# Tuning a minibinder against a nuclear transport factor 2 family protein

The target, a nuclear transport factor 2 family protein from Mesorhizobium: MTQTAPLDIATAFTKAWTSHDLEKAASLVADDVVFDGPMQQSTGKKPYLEGLTKLSQDVTGVRMIAAFGDDHQALLMYDLMTKSSGALSCAKHLTISDGKIHSDKLTFDSKKLGSAKPKAN

The starting minibinder, 83 residues long: SDELVRIRIRVYDDGRLVRGTVLISEELFQRIVRALENGDDEDDEDIRAVYLMIRLMARSPRLARRLKRAFLREVRREHRRRQ

Predicted starting complex, target first:
């Protein structure tokens, strides 16, 4: 059997949830996924997908800038087009095994969201 | 169009083959090609971000430099193939 490369899992996942195909996105996530984002952290598939679903409702598109992947991981840089905040610059690191995402570390910089909360705290 | 350009790289590090794939937008690909011709790639924020991605994925500065050189070599090869 040919296994899908981690980069291909990462790009399929990103396309799925940014185009509101949450069922497909959920199918690519491991039950034990760990999420580490700038505003929240979670362990487990249920809270991860709840957060992703809420974000997806605000997303109108994605512009992939670059991605890098090897046999175990992918690093992605993309802009999210959002209803509430315009474009968000995102960087995401994913670990992937057995065709499933096991960790997601997200960083983003939102000019509109960040204007009232200086980073120099 | 909207498709990503796939750049496959392979280097040896301590006798082991290290493989990776970089995806970049068509627009960024063209900007890298132009910047390499002008020698000003470090002036572009998105190009610097790609170099940072390579550094973060590499386990040593030496491997990072080799992966970056391999990446740029493959970008030039893809550009030549399109002509």
């Amino acid at each position: 059997m040919t296994q899908t490369a981690p980069l291909d899992i990462a790009t399929a996942f990103t396309k799925a949830w940014t185009s509101h195909d949450l069922e497909k996105a959920a199918s690519l996530v491991a039950d034990d996924v760990v999420f580490d984002g700038p505003m929240q952290q979670s362990t487990g598939k249920k809270p991860y997908l709840e957060g992703l679903t809420k974000l997806s409702q605000d997303v109108t598109g994605v512009r992939m800038i670059a991605a890098f992947g090897d046999d175990h991981q992918a690093l992605l840089m993309y802009d999210l087009m959002t209803k509430s905040s315009g474009a968000l610059s995102c960087a995401k690191h994913l670990t992937i095994s057995d065709g499933k995402i096991h960790s997601d570390k997200l960083t983003f910089d939102s000019k509109k969201l960040g204007s009232a909360k200086p980073k120099a705290n | 169009s909207d498709e990503l350009v796939r750049i496959r790289i392979r280097v040896y590090d301590d006798g082991r083959l290290v493989r990776g794939t970089v995806l970049i937008s068509e627009e960024l690909f063209q900007r890298i090609v132009r910047a390499l011709e002008n020698g000003d790639d470090e002036d572009d924020e998105d190009i610097r971000a790609v170099y940072l991605m390579i550094r973060l994925m590499a386990r040593s500065p030496r491997l990072a430099r080799r992966l970056k050189r391999a990446f740029l070599r493959e970008v030039r090869r893809e550009h030549r193939r399109r002509q």

The site centered on a target strand running from M64 to D70. The binder's second strand and the following loop paired with it through backbone hydrogen bonds to target I65, A67 and G69. The binder's second helix covered a hydrophobic patch formed by target A66, A67, F68, L75 and M77.

All structures and outcomes here are a structural model's predictions, plausible but unverified by experiment. Each design was built on, and compared with, the best so far, called the parent sequence.

## 1. I24L+S25T+M57G

Binder I24 grazed target I65 and A66, S25 bonded to the backbone of target I65, and M57 rested against target F68, Q73 and L75. The changes brought a large predicted gain, and this became the parent sequence.

L24 remained peripheral, T25 added packing against target I65, and the G57 backbone hydrogen-bonded to target Q73. Removing methionine may have let the helix settle closer, though no change was tested alone here.

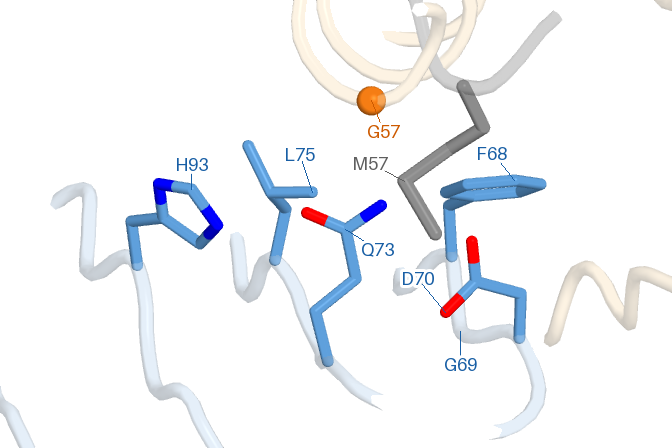
M57G, with the old side chain gray, the new residue orange, and target residues including F68, Q73 and L75 blue. These views use one predicted model apiece and draw its polar contacts as dashes; a bond that most other predictions lack is treated as absent in the text.

## 2. L23M+R48T+M53N

Binder L23 touched target L7 and A67, R48 had no stable partner, and M53 spanned target A66, A67 and L75 through M77. Predicted binding was greatly reduced, and the binder could not be placed reliably. Polar asparagine on a hydrophobic patch is a plausible cause.

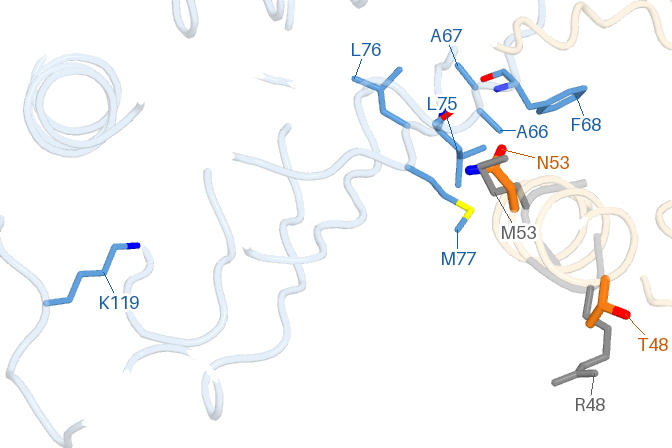
M53N and R48T, with target A66, A67, L75, M77 and K119.

## 3. G20Q+M53L+G57L

Binder G20 skimmed target F68 through D70, M53 covered the hydrophobic patch, and G57 bonded to target Q73. This combination was expected to reduce affinity sharply. No dependable complex emerged, perhaps because side chains replacing the glycines crowded the interface.

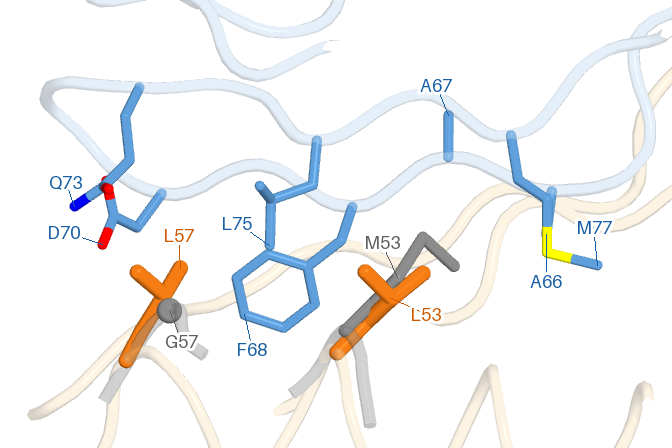
M53L and G57L, with target A66, F68, Q73 and L75.

## 4. M53L

Binder M53, which reached target A66, A67, L75, L76 and M77, was now changed alone. Predicted binding improved, and L53 entered the parent sequence.

Leucine packed against just target A66 and A67, so touching more residues was no advantage. Its shorter, less flexible side chain may have fitted better over these small alanines.

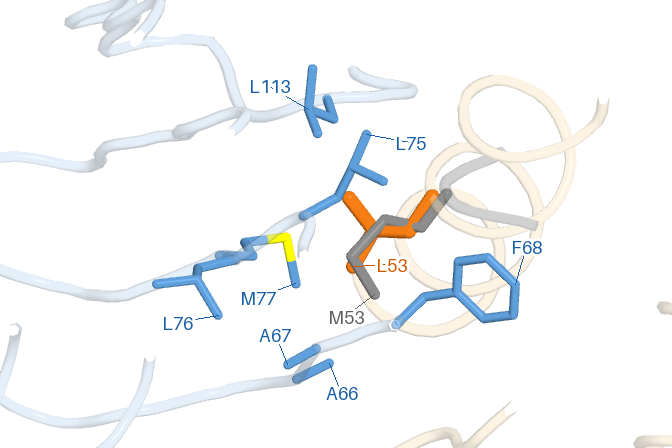
M53L, with target A66, A67, L75 and M77.

## 5. E42D+D43A+L53M+G57M

Binder loop residues E42 and D43 had no lasting contacts, L53 sat on target A66 and A67, and G57 bonded to target Q73. The result was a large predicted loss.

Both methionines reached target F68 and L75, but the bond to target Q73 vanished. Their bulk may have held the helix away from the sheet.

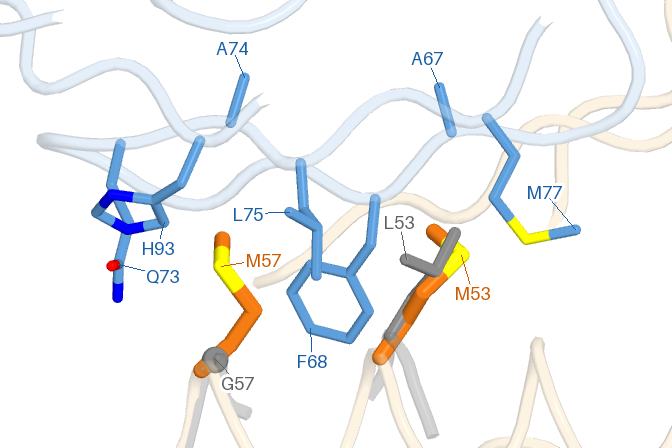
L53M and G57M, with target F68, Q73, L75 and M77.

## 6. G20R+E42D+D43A+L53M

Binder G20 lay beside target F68 through D70, L53 covered the target alanines, and E42 and D43 lacked steady partners. Predicted binding fell steeply, leaving no reliable arrangement. Arginine may have been too large for position 20, and reversing the favorable M53L probably contributed.

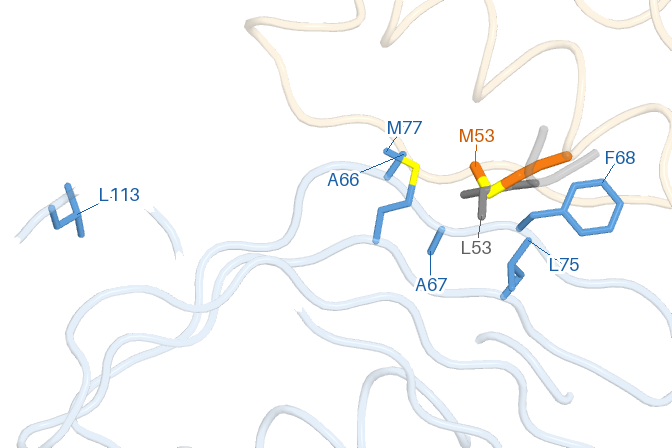
L53M, with target A66, A67, F68 and L75.

## 7. R6M+E45S+I54T

Binder R6 formed a salt bridge with target D8, E45 leaned on target K112, and I54 met target F68. Affinity was expected to drop substantially. M6 and S45 lost their partners and T54 only brushed target F68, so any of these weakened contacts could have mattered.

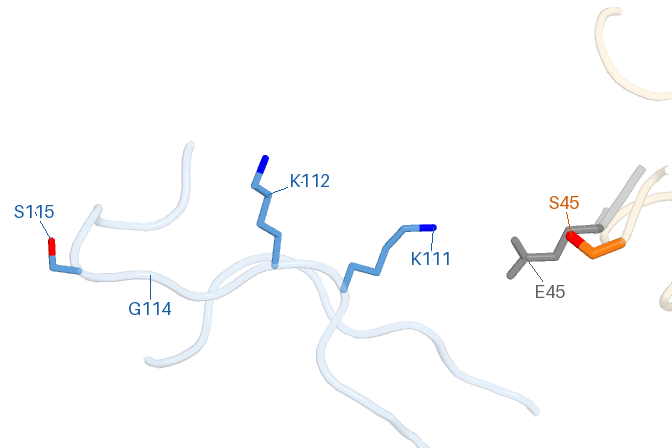
E45S, with target K111, K112, G114 and S115.

## 8. E45P+L53M+G57A

Binder E45 contacted target K112, L53 the target alanines, and G57 target Q73. Predicted binding was essentially unchanged, and the parent sequence stayed.

P45 grazed target K111, M53 spread across the patch, and A57 touched target F68 while binder I54 lost that contact. Alanine kept the bond to target Q73, suggesting that a small side chain fits at 57.

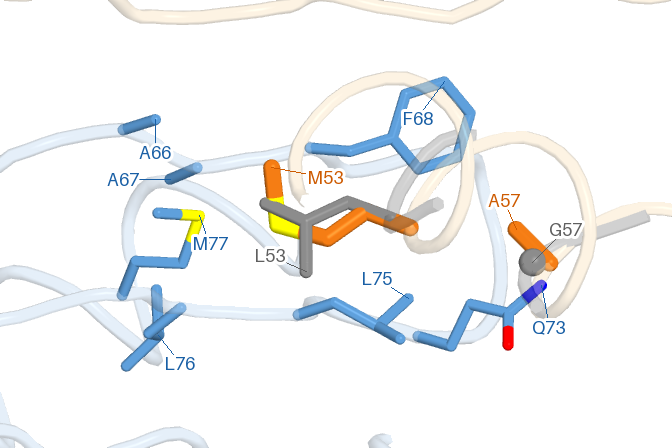
L53M and G57A, with target A66, F68, Q73 and M77.

## 9. T21S

Binder T21 packed against target L7 and paired with the backbone of target G69. The change made no clear difference to predicted binding and was not kept. Serine lost the packing but retained the backbone bond, suggesting that threonine's methyl group mattered little.

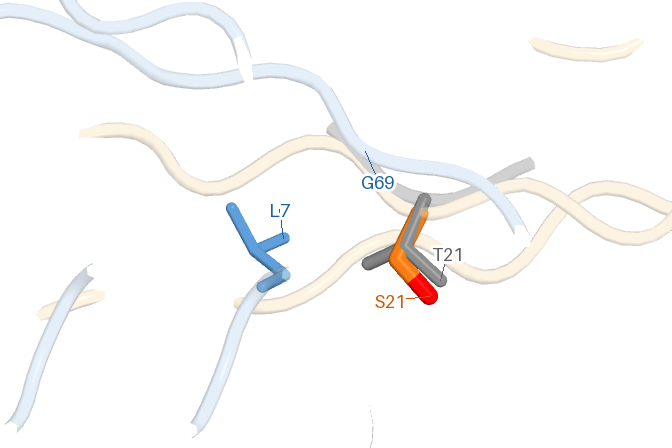
T21S, with target L7 and G69.

## 10. T21S+D46N+L56Q+R62E

Binder T21 contacted target L7 and G69, D46 formed a salt bridge with target K112, L56 touched target L75, and R62 had no regular partner. Together the changes were expected to enhance affinity, and all passed into the parent sequence.

S21 still bonded to target G69 and Q56 still met target L75. N46 gave up the salt bridge, only grazing target L113 and G114, while E62 stayed unengaged. These contacts do not explain the gain.

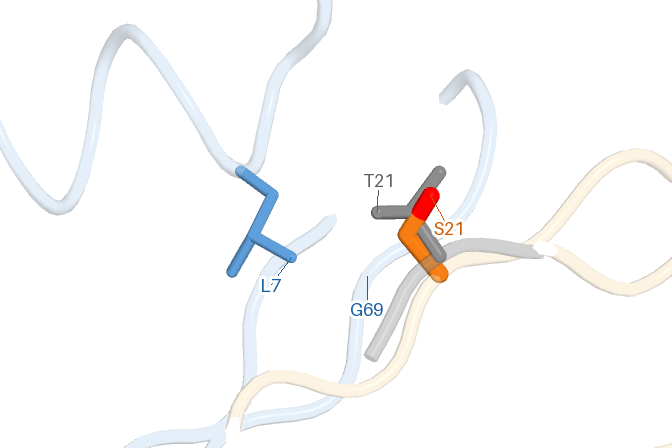
T21S, beside target L7 and G69.

## 11. V22Y+L24F+Q56F

Binder V22 and L24 lightly touched the target strand, while Q56 lay against target L75. A large predicted loss followed, with no trustworthy placement. The aromatic rings may have crowded the interface or disturbed the binder's own fold.

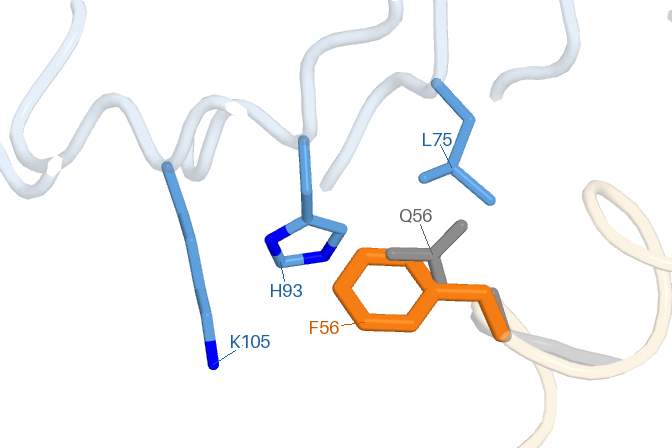
Q56F, with target L75, H93 and K105.

## 12. S21E+L28I+R31L+E45R

Binder S21 bonded to target G69 and L28 touched target L113, while R31 and E45 had no persistent contacts. Predicted binding was reduced.

E21 kept its backbone bond but brought negative charge near target D8, probably causing repulsion. I28 left target L113, and binder T25 lost its bond to target I65, so several causes are possible.

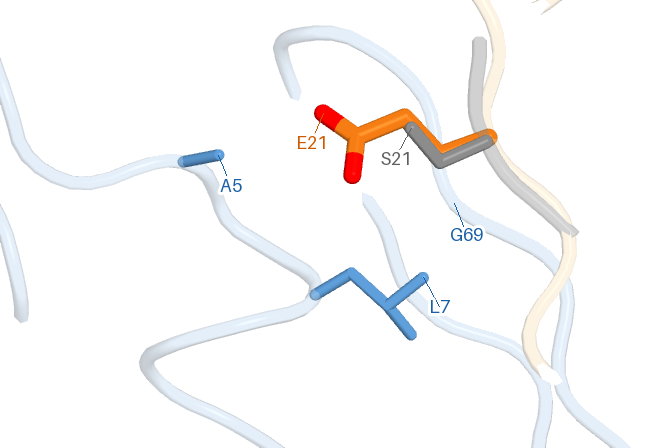
S21E, with target A5, L7 and G69.

## 13. V22I+R31A+D44H+L53S

Binder L53 now covered target A66, A67 and L75, V22 brushed target A67 and F68, and R31 and D44 were unengaged. This set was expected to reduce affinity greatly, and the binder's position became uncertain. Small, polar serine probably left the hydrophobic patch poorly covered.

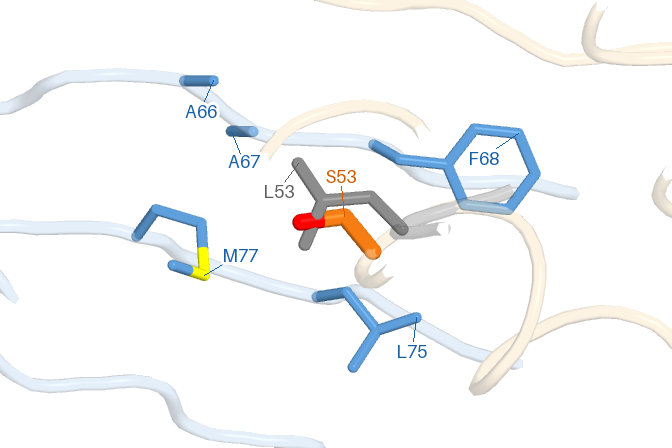
L53S, with target A66, A67 and L75.

## 14. G20F+S21Y+T25Y+I54V

Binder G20, S21 and T25 ran along the target strand, and I54 rested on target F68. Predicted binding was much weaker, with no convincing complex. Large rings along the binder's pairing edge may have kept the backbones apart.

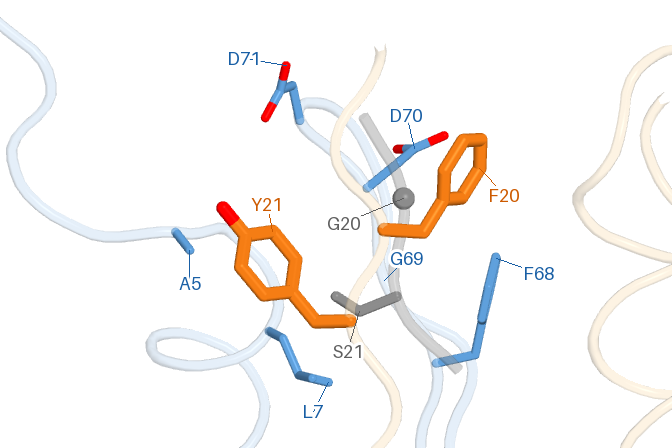
S21Y and G20F, with target L7, F68, G69 and D70.

## 15. D44E+L53M+I54Q

Binder D44 had no stable partner, L53 touched target A66, A67 and L75, and I54 touched target F68. The predicted loss was large.

M53 extended to target F68 and M77, and Q54 still met target F68. A polar amide probably suited that ring less well than isoleucine, compounding the return to methionine.

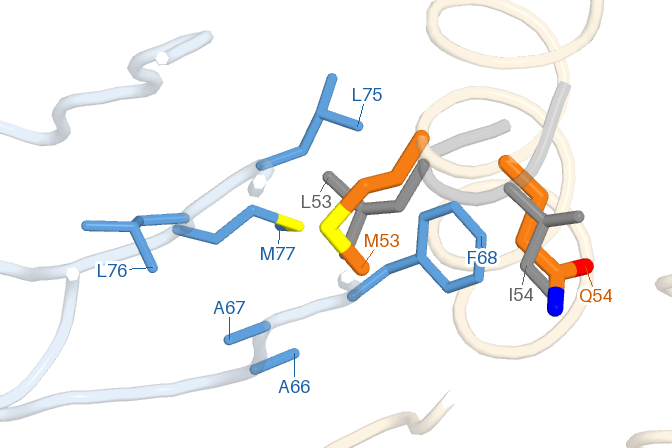
L53M and I54Q, with target A67, F68, L75 and M77.

## 16. L4V+R19N+I54E

Binder L4 lay against target M64, R19 formed a salt bridge with target D71, and I54 met target F68. Predicted affinity declined.

V4 lost its contact, N19 traded the salt bridge for a hydrogen bond involving the backbone, and E54 put a charge against target F68. Each could have contributed.

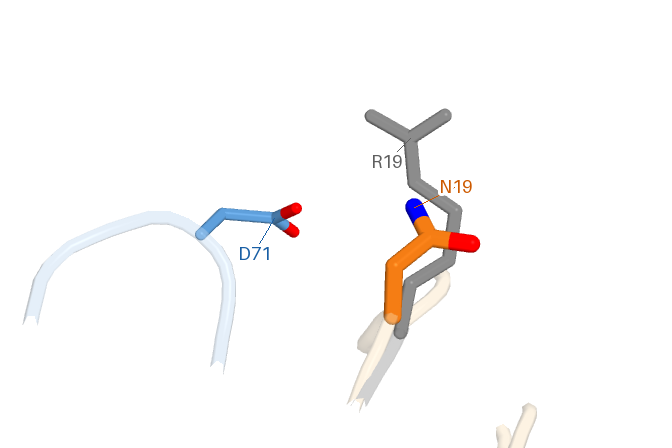
R19N, with target D71.

## 17. L4V+L23R+L53Y

These binder leucines all had hydrophobic partners: L4 met target M64, L23 met target L7, and L53 covered the patch. Predicted binding was severely reduced, and no reliable complex formed. Charge at 23 and excess bulk at 53 are both plausible causes.

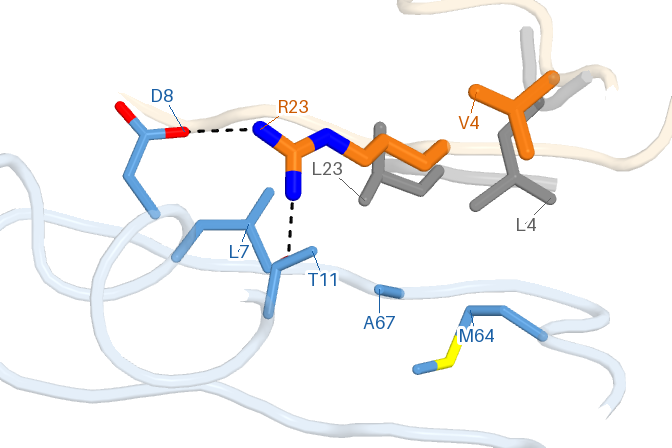
L23R and L4V, with target L7, D8, M64 and A67.

## 18. T25S

Binder T25 both packed against target I65 and bonded to its backbone. Predicted binding held steady, and the parent sequence kept threonine. Serine preserved both interactions, suggesting that the methyl group was dispensable here too.

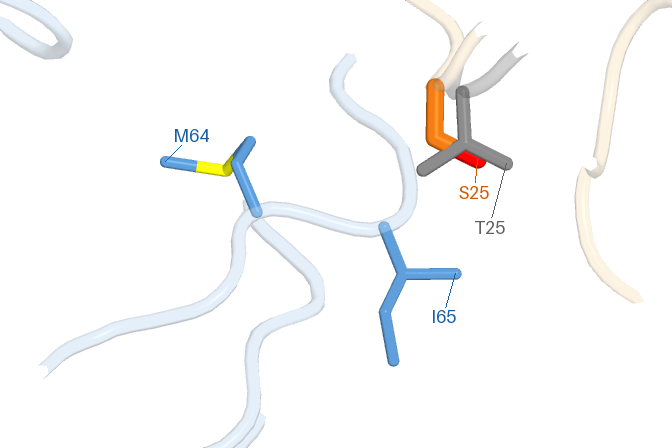
T25S, with target M64 and I65.

## 19. L23F+N46W+G57D

Binder L23 contacted target L7 and A67, N46 skimmed target L113 and G114, and G57 bonded to target Q73. The design showed a large predicted loss and no dependable placement. Every change added bulk, and charged aspartate may have been especially awkward beside the hydrophobic patch.

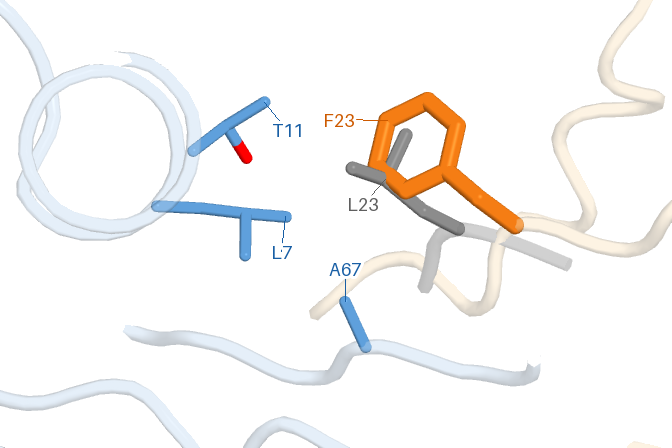
L23F, with target L7, T11 and A67.

## What this target wants from a binder

Design 10 was the best overall, with a confidently modelled interface and a large predicted gain over the start. It carried T21S+I24L+S25T+D46N+M53L+L56Q+M57G+R62E.

Its sequence: SDELVRIRIRVYDDGRLVRGSVLLTEELFQRIVRALENGDDEDDENIRAVYLLIRQGARSPELARRLKRAFLREVRREHRRRQ

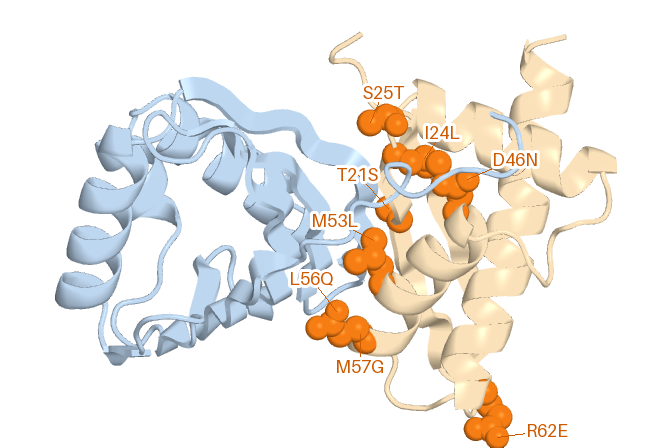
The final complex, with the target pale blue, the binder pale orange, and side chains that differ from the start as orange spheres.

The predictions favor backbone pairing from binder positions 21, 23 and 25 to target G69, A67 and I65. Serine or threonine suits 21 and 25, with leucine at 23 against target L7. On the binder helix, they favor leucine at 53 over target A66, A67 and L75, the one improvement shown in isolation. They also favor isoleucine at 54 against target F68, and glycine or perhaps alanine at 57, whose backbone bonds to target Q73.

Around the edges, the favored design kept binder L4 on target M64 and salt bridges from binder R6 and R19 to target D8 and D71. Although the evidence comes from combined changes, the predictions argue against bulky residues along binder positions 20 to 25 or at 57, polar residues at 53 and 54, and negative charge near target D8.